# Tuning a nanobody against a Luteitalea protein

The target is an extracellular endo-alpha-(1->5)-L-arabinanase C-terminal domain-containing protein from Luteitalea, or possibly one domain of it.

Target sequence: MRQKLSMIAAVLAFAVASLHAADVTGKWTAQVAGRDGQTREQTFTLKADGEKLTGTTSGMQGGADVEIKDGTVKGDDIAFTVVRSFQGQEVKILYKGKVSAGEIKFTSQREGGEPREFTAKRVTS

Starting nanobody sequence: QVQLQESGGGLVQAGGSLRLSCAASGTIGTIIYAGWYRQAPGKQREWVAGILSSGSLYYADFVKGRFTISRDNAKNTVFLQMNSLKPEDTAVYYCNRRYTANGQYFSPWGKGTQVTVSS

The predicted pose of the binder on its target:
């Protein structure tokens, strides 16, 4: 009966989905180039719960961590928004990432601004 | 750091087309990004279009469907094809390239090329 084997396949598909959720959950670090030609560390603490992504990213220049907003997980693709306050003005930054083993390849883009690419690595300590 | 030179600007009637070029002198190193920006008199410089090292293309909302960014890596040149031009596209257009060389990050700007669209 091939229908009984489809129950096993559904269980395996559920397990694969859980592995993808676990793959993005954790701490990640990236070196991101600034305008002054120096790289600075940006960190992400992410938690996947099904298709919902929550977490924080590092603040600027020793500031407090900032909560991500509107986070989603779809397969290996993640997306979220970070709102930062600069000189009294809110700036929305859209992040899109492709998750793989030990890496997230990010693109970030401010509203009306150019995109940036960088790679985050999983923190394994 | 390399020098950038834009060309291809000029005067054109509304609805017309122009193709901008941005040539780079010297060796760029590891390319990260190339983009076009514009600045009208009395306004802040605004982003128009960009191309990442991956080849992914990005456009500002106001450009949608009218402009196309492209590049020729063998000639270290980036292009902006501008179609269906409007008077509000009148500005100085600047090229920006971003790259690393010898572990350092560079983001030079060109001198700009004037685009004037008459009604």
């Amino acid at each position: 009966m091939r229908q009984k084997l489809s129950m096993i396949a559904a269980v395996l598909a559920f397990a694969v989905a859980s592995l993808h959720a676990a793959d993005v959950t954790g701490k990640w670090t990236a070196q991101v180039a600034g305008r002054d030609g120096q790289t600075r560390e940006q960190t992400f603490t992410l938690k996947a719960d099904g298709e919902k992504l929550t977490g924080t990213t590092s603040g600027m220049q020793g500031g407090a961590d900032v909560e991500i907003k509107d986070g989603t997980v779809k397969g290996d693709d993640i997306a979220f928004t970070v709102v930062r306050s600069f000189q009294g003005q809110e700036v929305k930054i859209l992040y899109k990432g492709k998750v793989s083993a030990g890496e997230i390849k990010f693109t970030s883009q401010r509203e009306g601004g150019e995109p940036r690419e960088f790679t985050a690595k999983r923190v394994t300590s | 750091q390399v020098q950038l030179q834009e060309s291809g600007g000029g005067l054109v009637q509304a609805g017309g087309s122009l193709r901008l070029s941005c040539a780079a002198s010297g060796t760029i190193g590891t390319i990260i990004y190339a983009g076009w920006y514009r600045q009208a008199p009395g306004k802040q410089r605004e982003w128009v279009a960009g191309i990442l090292s991956s080849g992914s293309l990005y456009y500002a909302d106001f450009v949608k469907g009218r402009f196309t960014i492209s590049r020729d890596n063998a000639k270290n040149t980036v292009f902006l094809q501008m179609n269906s031009l409007k008077p509000e596209d009148t500005a100085v257009y600047y090229c920006n390239r971003r790259y690393t060389a010898n572990g350092q990050y560079f983001s030079p700007w060109g001198k700009g090329t004037q685009v004037t669209v008459s009604s």

Every structure and every gain or loss in binding described here comes from a computer prediction of the variant's interface, not from measurement.

Step 1. The change is Tyr58Phe, in the nanobody's CDR2 loop, where the tyrosine rests against target Pro115. The predicted effect is positive, and this variant becomes the parent sequence on which further changes are made. Phe58 keeps the proline contact and also reaches target Thr107, perhaps because a ring without a hydroxyl fits better against these partly nonpolar surfaces. Elsewhere, binder Leu52 picks up target Arg116, binder Ser53 adds a backbone hydrogen bond to target Glu117, and binder Tyr105 leaves target Ala33.

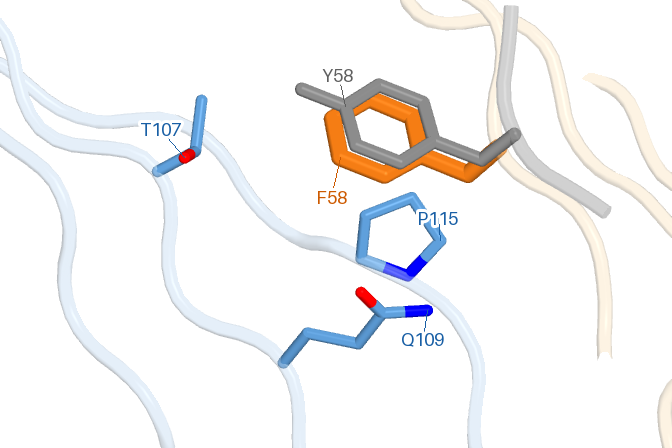
Tyr58Phe, with the old side chain in gray, the new one in orange, and target Thr107, Gln109 and Pro115 in blue. In every panel, a dashed line is a polar contact in that particular model; the discussion ignores those that don't recur across predictions.

Step 2. Tyr33Ser in CDR1 comes with Leu52Phe in CDR2. The tyrosine lies against target Glu114 and Pro115, and the leucine against target Pro115, Arg116 and Glu117. The pair comes out far behind in the prediction and is dropped. No reliable binding arrangement emerges. Losing one ring may leave a gap and adding another may cause crowding, but the effects cannot be separated.

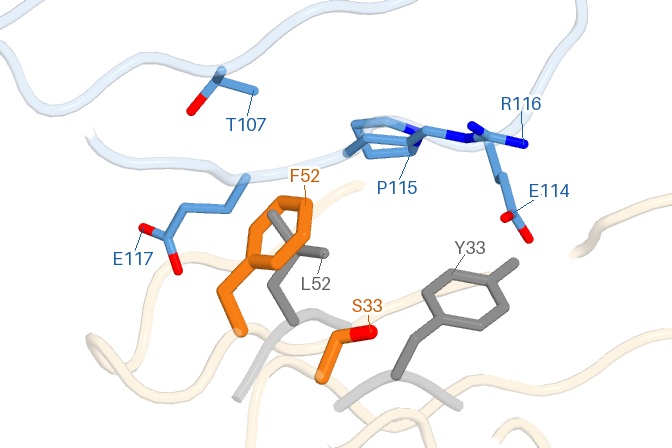
Leu52Phe and Tyr33Ser, with target Thr107 and Glu114 through Glu117.

Step 3. Leu52Asn replaces the same leucine, while Arg98Lys in CDR3 alters the salt bridge partner of target Glu114. The predicted effect is strongly negative, so the parent sequence stands. The nanobody cannot be placed with confidence. A polar amide may be a poor substitute for leucine beside the target's proline, though this step alone cannot assign blame.

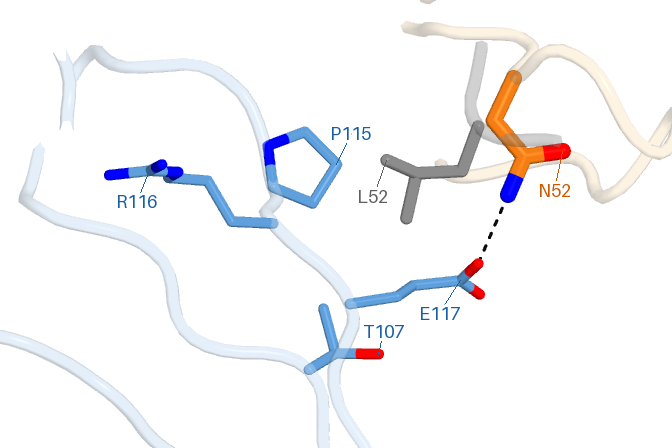
Leu52Asn, with target Thr107, Pro115, Arg116 and Glu117.

Step 4. Ser53Pro and Phe58Leu both fall in CDR2. The serine hydrogen bonds to target Glu117 through backbone and side chain, and the phenylalanine touches target Thr107 and Pro115. In the prediction this variant falls far behind, and neither change is kept. Its position on the target is uncertain. Proline has neither a backbone NH nor a hydroxyl to donate, and leucine offers less surface than a ring, so either could be responsible.

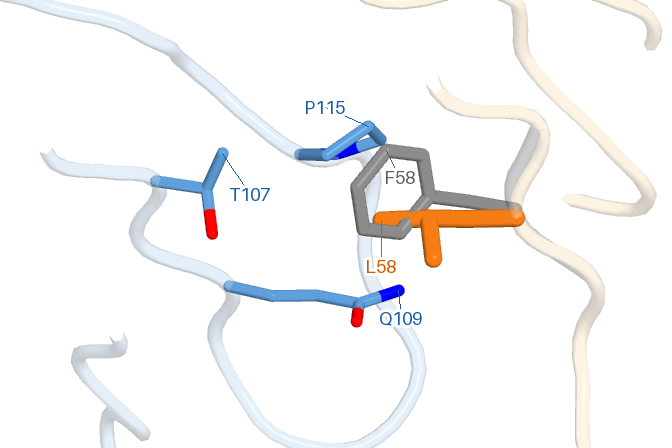
Phe58Leu laid onto the earlier design's pose, with target Thr107, Gln109 and Pro115.

Step 5. Arg98Lys now appears alone, replacing the arginine paired with target Glu114. It comes out ahead in the prediction and joins the parent sequence. Lysine forms the same salt bridge, so the contacts do not explain the gain. The result does point to Leu52Asn as the likely problem in step 3.

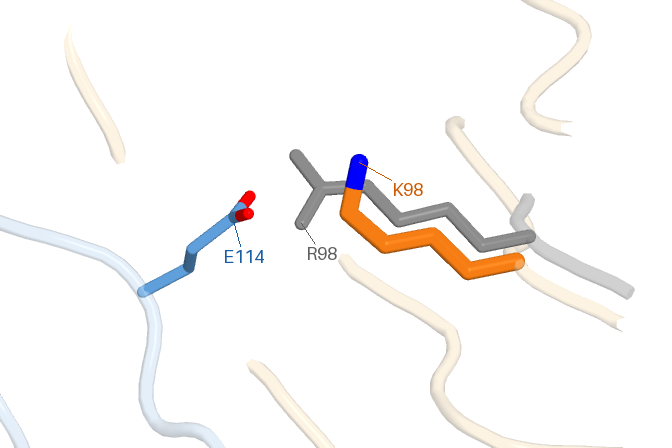
Arg98Lys, with target Glu114.

Step 6. Ser53Gln lengthens a residue whose backbone and hydroxyl both bond to target Glu117. The predicted effect is about neutral, and the parent sequence keeps serine. Glutamine retains only the backbone bond, which suggests that the hydroxyl's bond is dispensable.

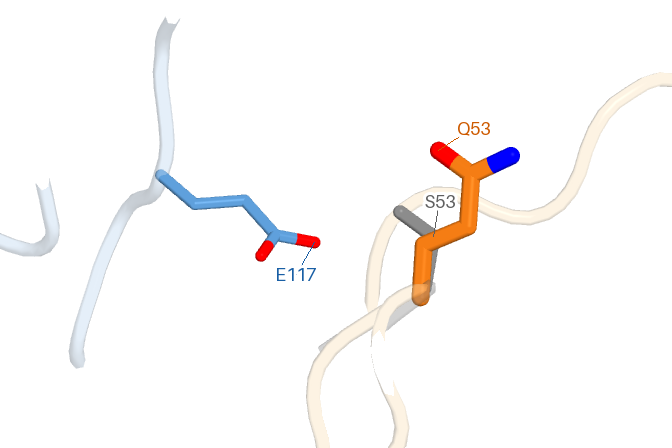
Ser53Gln, with target Glu117.

Step 7. Ser53Arg replaces that same partner of target Glu117, and Thr100Tyr changes a CDR3 residue with no consistent target contact. Together they come out ahead in the prediction, and both enter the parent sequence. Arg53 keeps the backbone bond, and its positive charge may suit the nearby glutamate, although no salt bridge appears. Tyr100 lies against target Gly37 and hydrogen bonds to its backbone, while binder Tyr105 gains contact with target Asp36. Either change, or both, could account for the improvement.

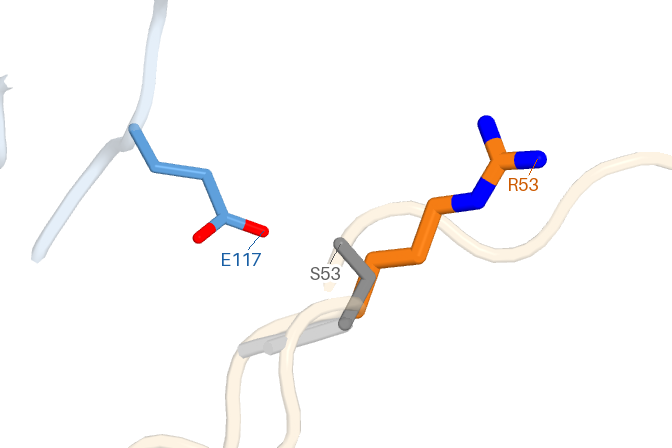
Ser53Arg, with target Glu117.

Step 8. Leu52Gln is paired with Ser54Ala. The leucine spans target Pro115 to Glu117, and this CDR2 serine bonds to target Glu117 through both backbone and hydroxyl. A large negative effect is predicted, leaving the parent sequence as it is. There is no dependable model of the complex, but a more polar residue at 52 and a missing hydroxyl at 54 are both plausible costs.

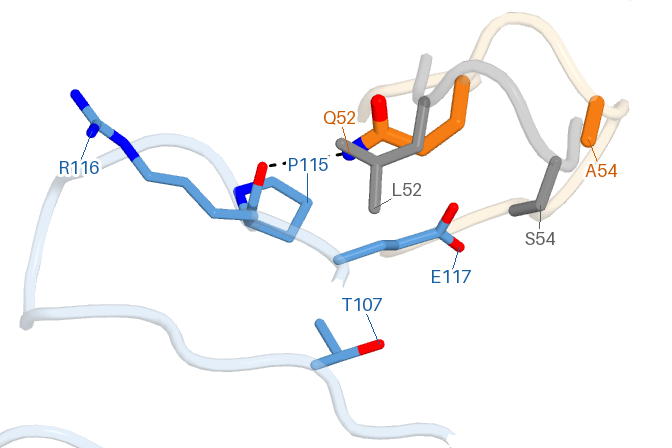
Leu52Gln and Ser54Ala, with target Thr107, Pro115, Arg116 and Glu117.

Step 9. Ser54Asp swaps the serine bonded to target Glu117, and Phe58Tyr returns a hydroxyl to the ring on target Thr107 and Pro115. The variant lands far behind in the prediction and is set aside. Tyr58 keeps both contacts, but Asp54 puts a negative charge close to target Glu117. Binder Leu52 loses target Arg116 and Glu117, and binder Arg53 loses its backbone bond, as might happen if repulsion pushes CDR2 away.

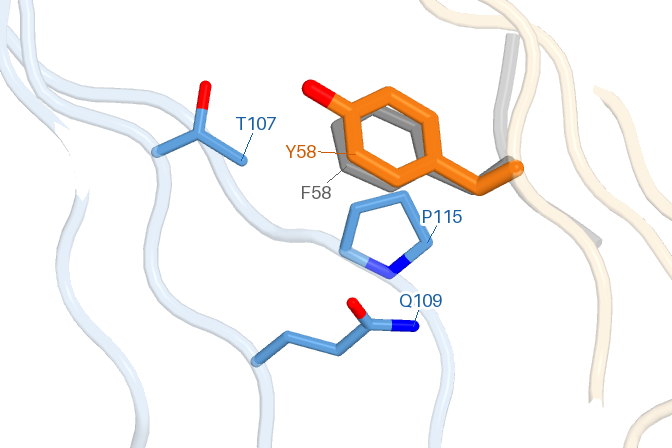
Phe58Tyr, with target Thr107, Gln109 and Pro115.

Step 10. Leu52Ile and Arg53Gly alter the leucine lying along target Pro115 to Glu117 and the arginine whose backbone bonds to that glutamate. The predicted effect is sharply negative, and both are discarded. Ile52 misses target Arg116, and Gly53 only grazes target Glu117. In CDR3, Tyr100 loses its bond to target Gly37, and Tyr105 parts from target Asp36. Isoleucine's different branching or glycine's flexibility may shift how the whole nanobody sits.

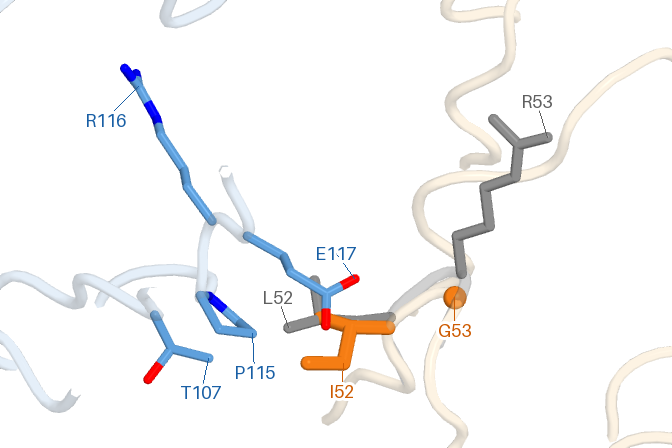
Leu52Ile and Arg53Gly, with target Thr107, Pro115, Arg116 and Glu117.

Step 11. Arg53Glu reverses the charge of the residue whose backbone bonds to target Glu117. It comes out behind in the prediction, so arginine stays. The backbone bond survives, but two acidic side chains now sit close together and probably repel. Binder Tyr105 also loses touch with target Asp36.

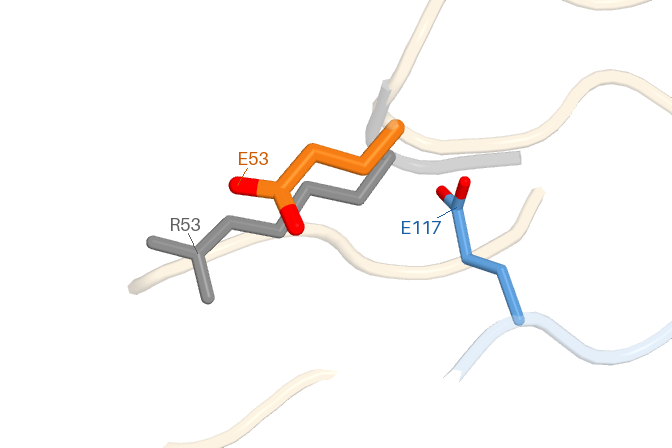
Arg53Glu, with target Glu117.

Step 12. Arg53Ser restores the original residue at this backbone contact with target Glu117, leaving binder Tyr100 in place. The predicted effect is negative, and the parent sequence is unchanged. Serine regains its side-chain hydrogen bond, yet that does not make up for losing arginine. Arg53 therefore seems to contribute in its own right, possibly through longer-range attraction to the glutamate.

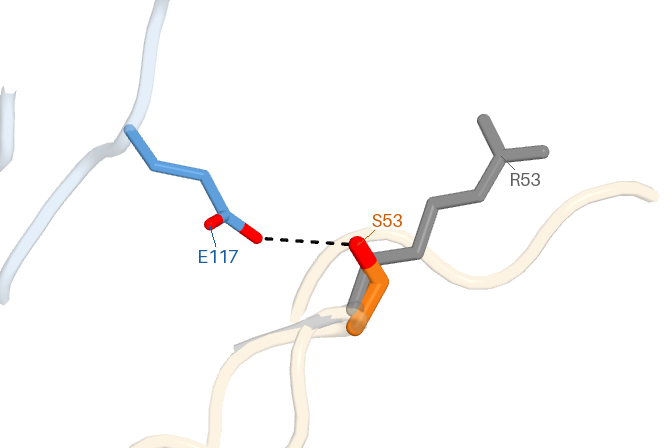
Arg53Ser, with target Glu117.

Step 13. Tyr33His changes the CDR1 ring that covers target Glu114 and Pro115. The prediction puts it behind the parent sequence, which keeps tyrosine. His33 touches the glutamate but not the proline. Binder Lys98 gains packing against target Glu114, while binder Leu52 loses target Arg116. The smaller, more polar ring probably covers this patch less well.

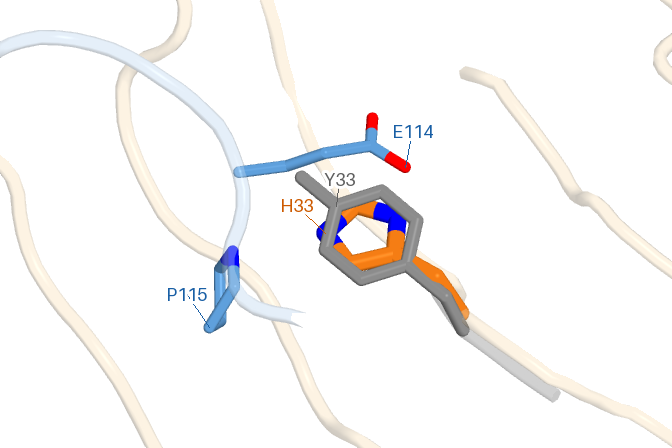
Tyr33His, with target Glu114 and Pro115.

Step 14. Phe58Tyr is made by itself, on the ring that meets target Thr107 and Pro115. Its predicted effect is negative, so phenylalanine remains. Tyr58 touches only the proline. Binder Arg53 and Ser54 lose their backbone bonds to target Glu117, and binder Tyr100 loses its bond to target Gly37. This agrees with step 1, and the smaller setback than in step 9 suggests that Ser54Asp adds harm of its own there.

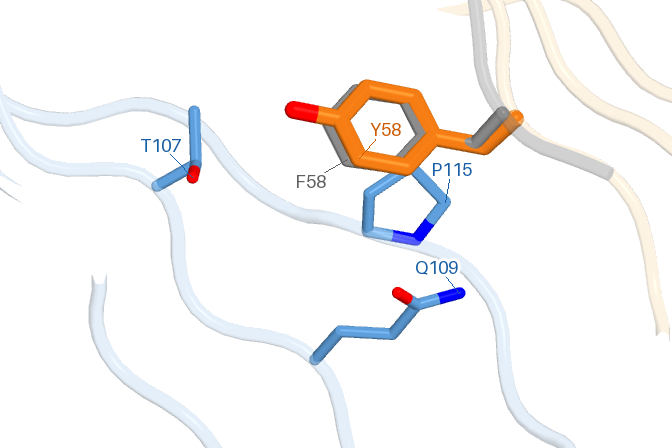
Phe58Tyr, shown beside target Thr107, Gln109 and Pro115.

Step 15. Arg53Phe and Phe58Val replace the arginine bonded to target Glu117 and the ring against target Thr107 and Pro115. The combination comes out far behind in the prediction and is not kept. Phe53 hardly reaches the glutamate, and Val58 holds only the proline. Binder Tyr33 loses target Pro115 and binder Leu52 loses target Arg116, although framework Trp47 gains a backbone-to-backbone bond with target Gly112. The lost charge and bond at 53 and the reduced bulk at 58 may both matter.

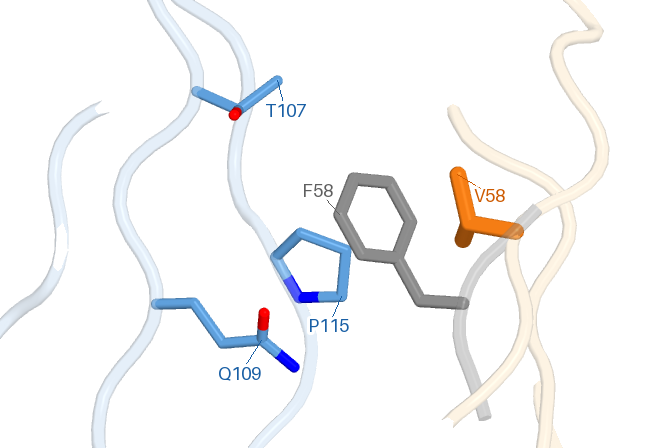
Phe58Val, with target Thr107, Gln109 and Pro115.

The best design is the parent sequence from step 7, carrying Ser53Arg, Tyr58Phe, Arg98Lys and Thr100Tyr. It comes out far ahead of the start in the prediction, with a confidently modelled interface.

Final sequence: QVQLQESGGGLVQAGGSLRLSCAASGTIGTIIYAGWYRQAPGKQREWVAGILRSGSLFYADFVKGRFTISRDNAKNTVFLQMNSLKPEDTAVYYCNRKYYANGQYFSPWGKGTQVTVSS

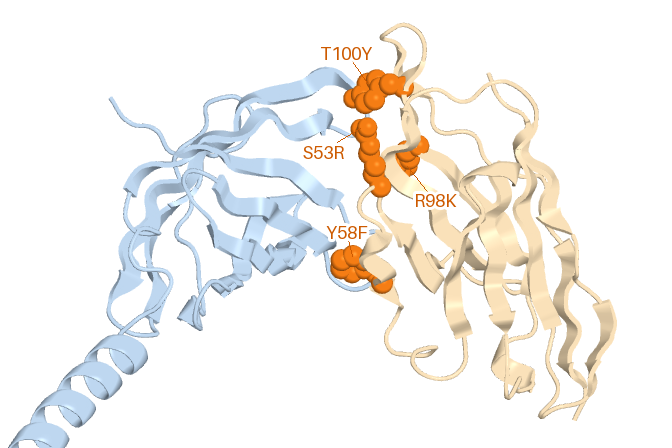
The final complex, with the target in pale blue, the binder in pale orange, and side chains that differ from the start as orange spheres.

The predictions favor a binder that surrounds target Pro115 with aromatic and nonpolar side chains: Tyr33, framework Trp47, Leu52 and Phe58. The acidic residues on either side call for positive charge and hydrogen bond donors. Target Glu114 pairs with binder Lys98, preferred over arginine, and with framework Tyr37. Target Glu117 takes backbone bonds from binder Arg53 and Ser54, plus a bond from the serine's hydroxyl. Binder Tyr100 and Tyr105 extend the interface to the target loop at Asp36 and Gly37, though the separate value of Tyr100 is not established.

The predictions argue against acidic residues at binder positions 53 and probably 54, smaller side chains at 33, and tyrosine at 58. Replacing Leu52 or putting an aliphatic side chain at 58 also looks risky: every such variant comes out far behind in the prediction, though each carries a second change.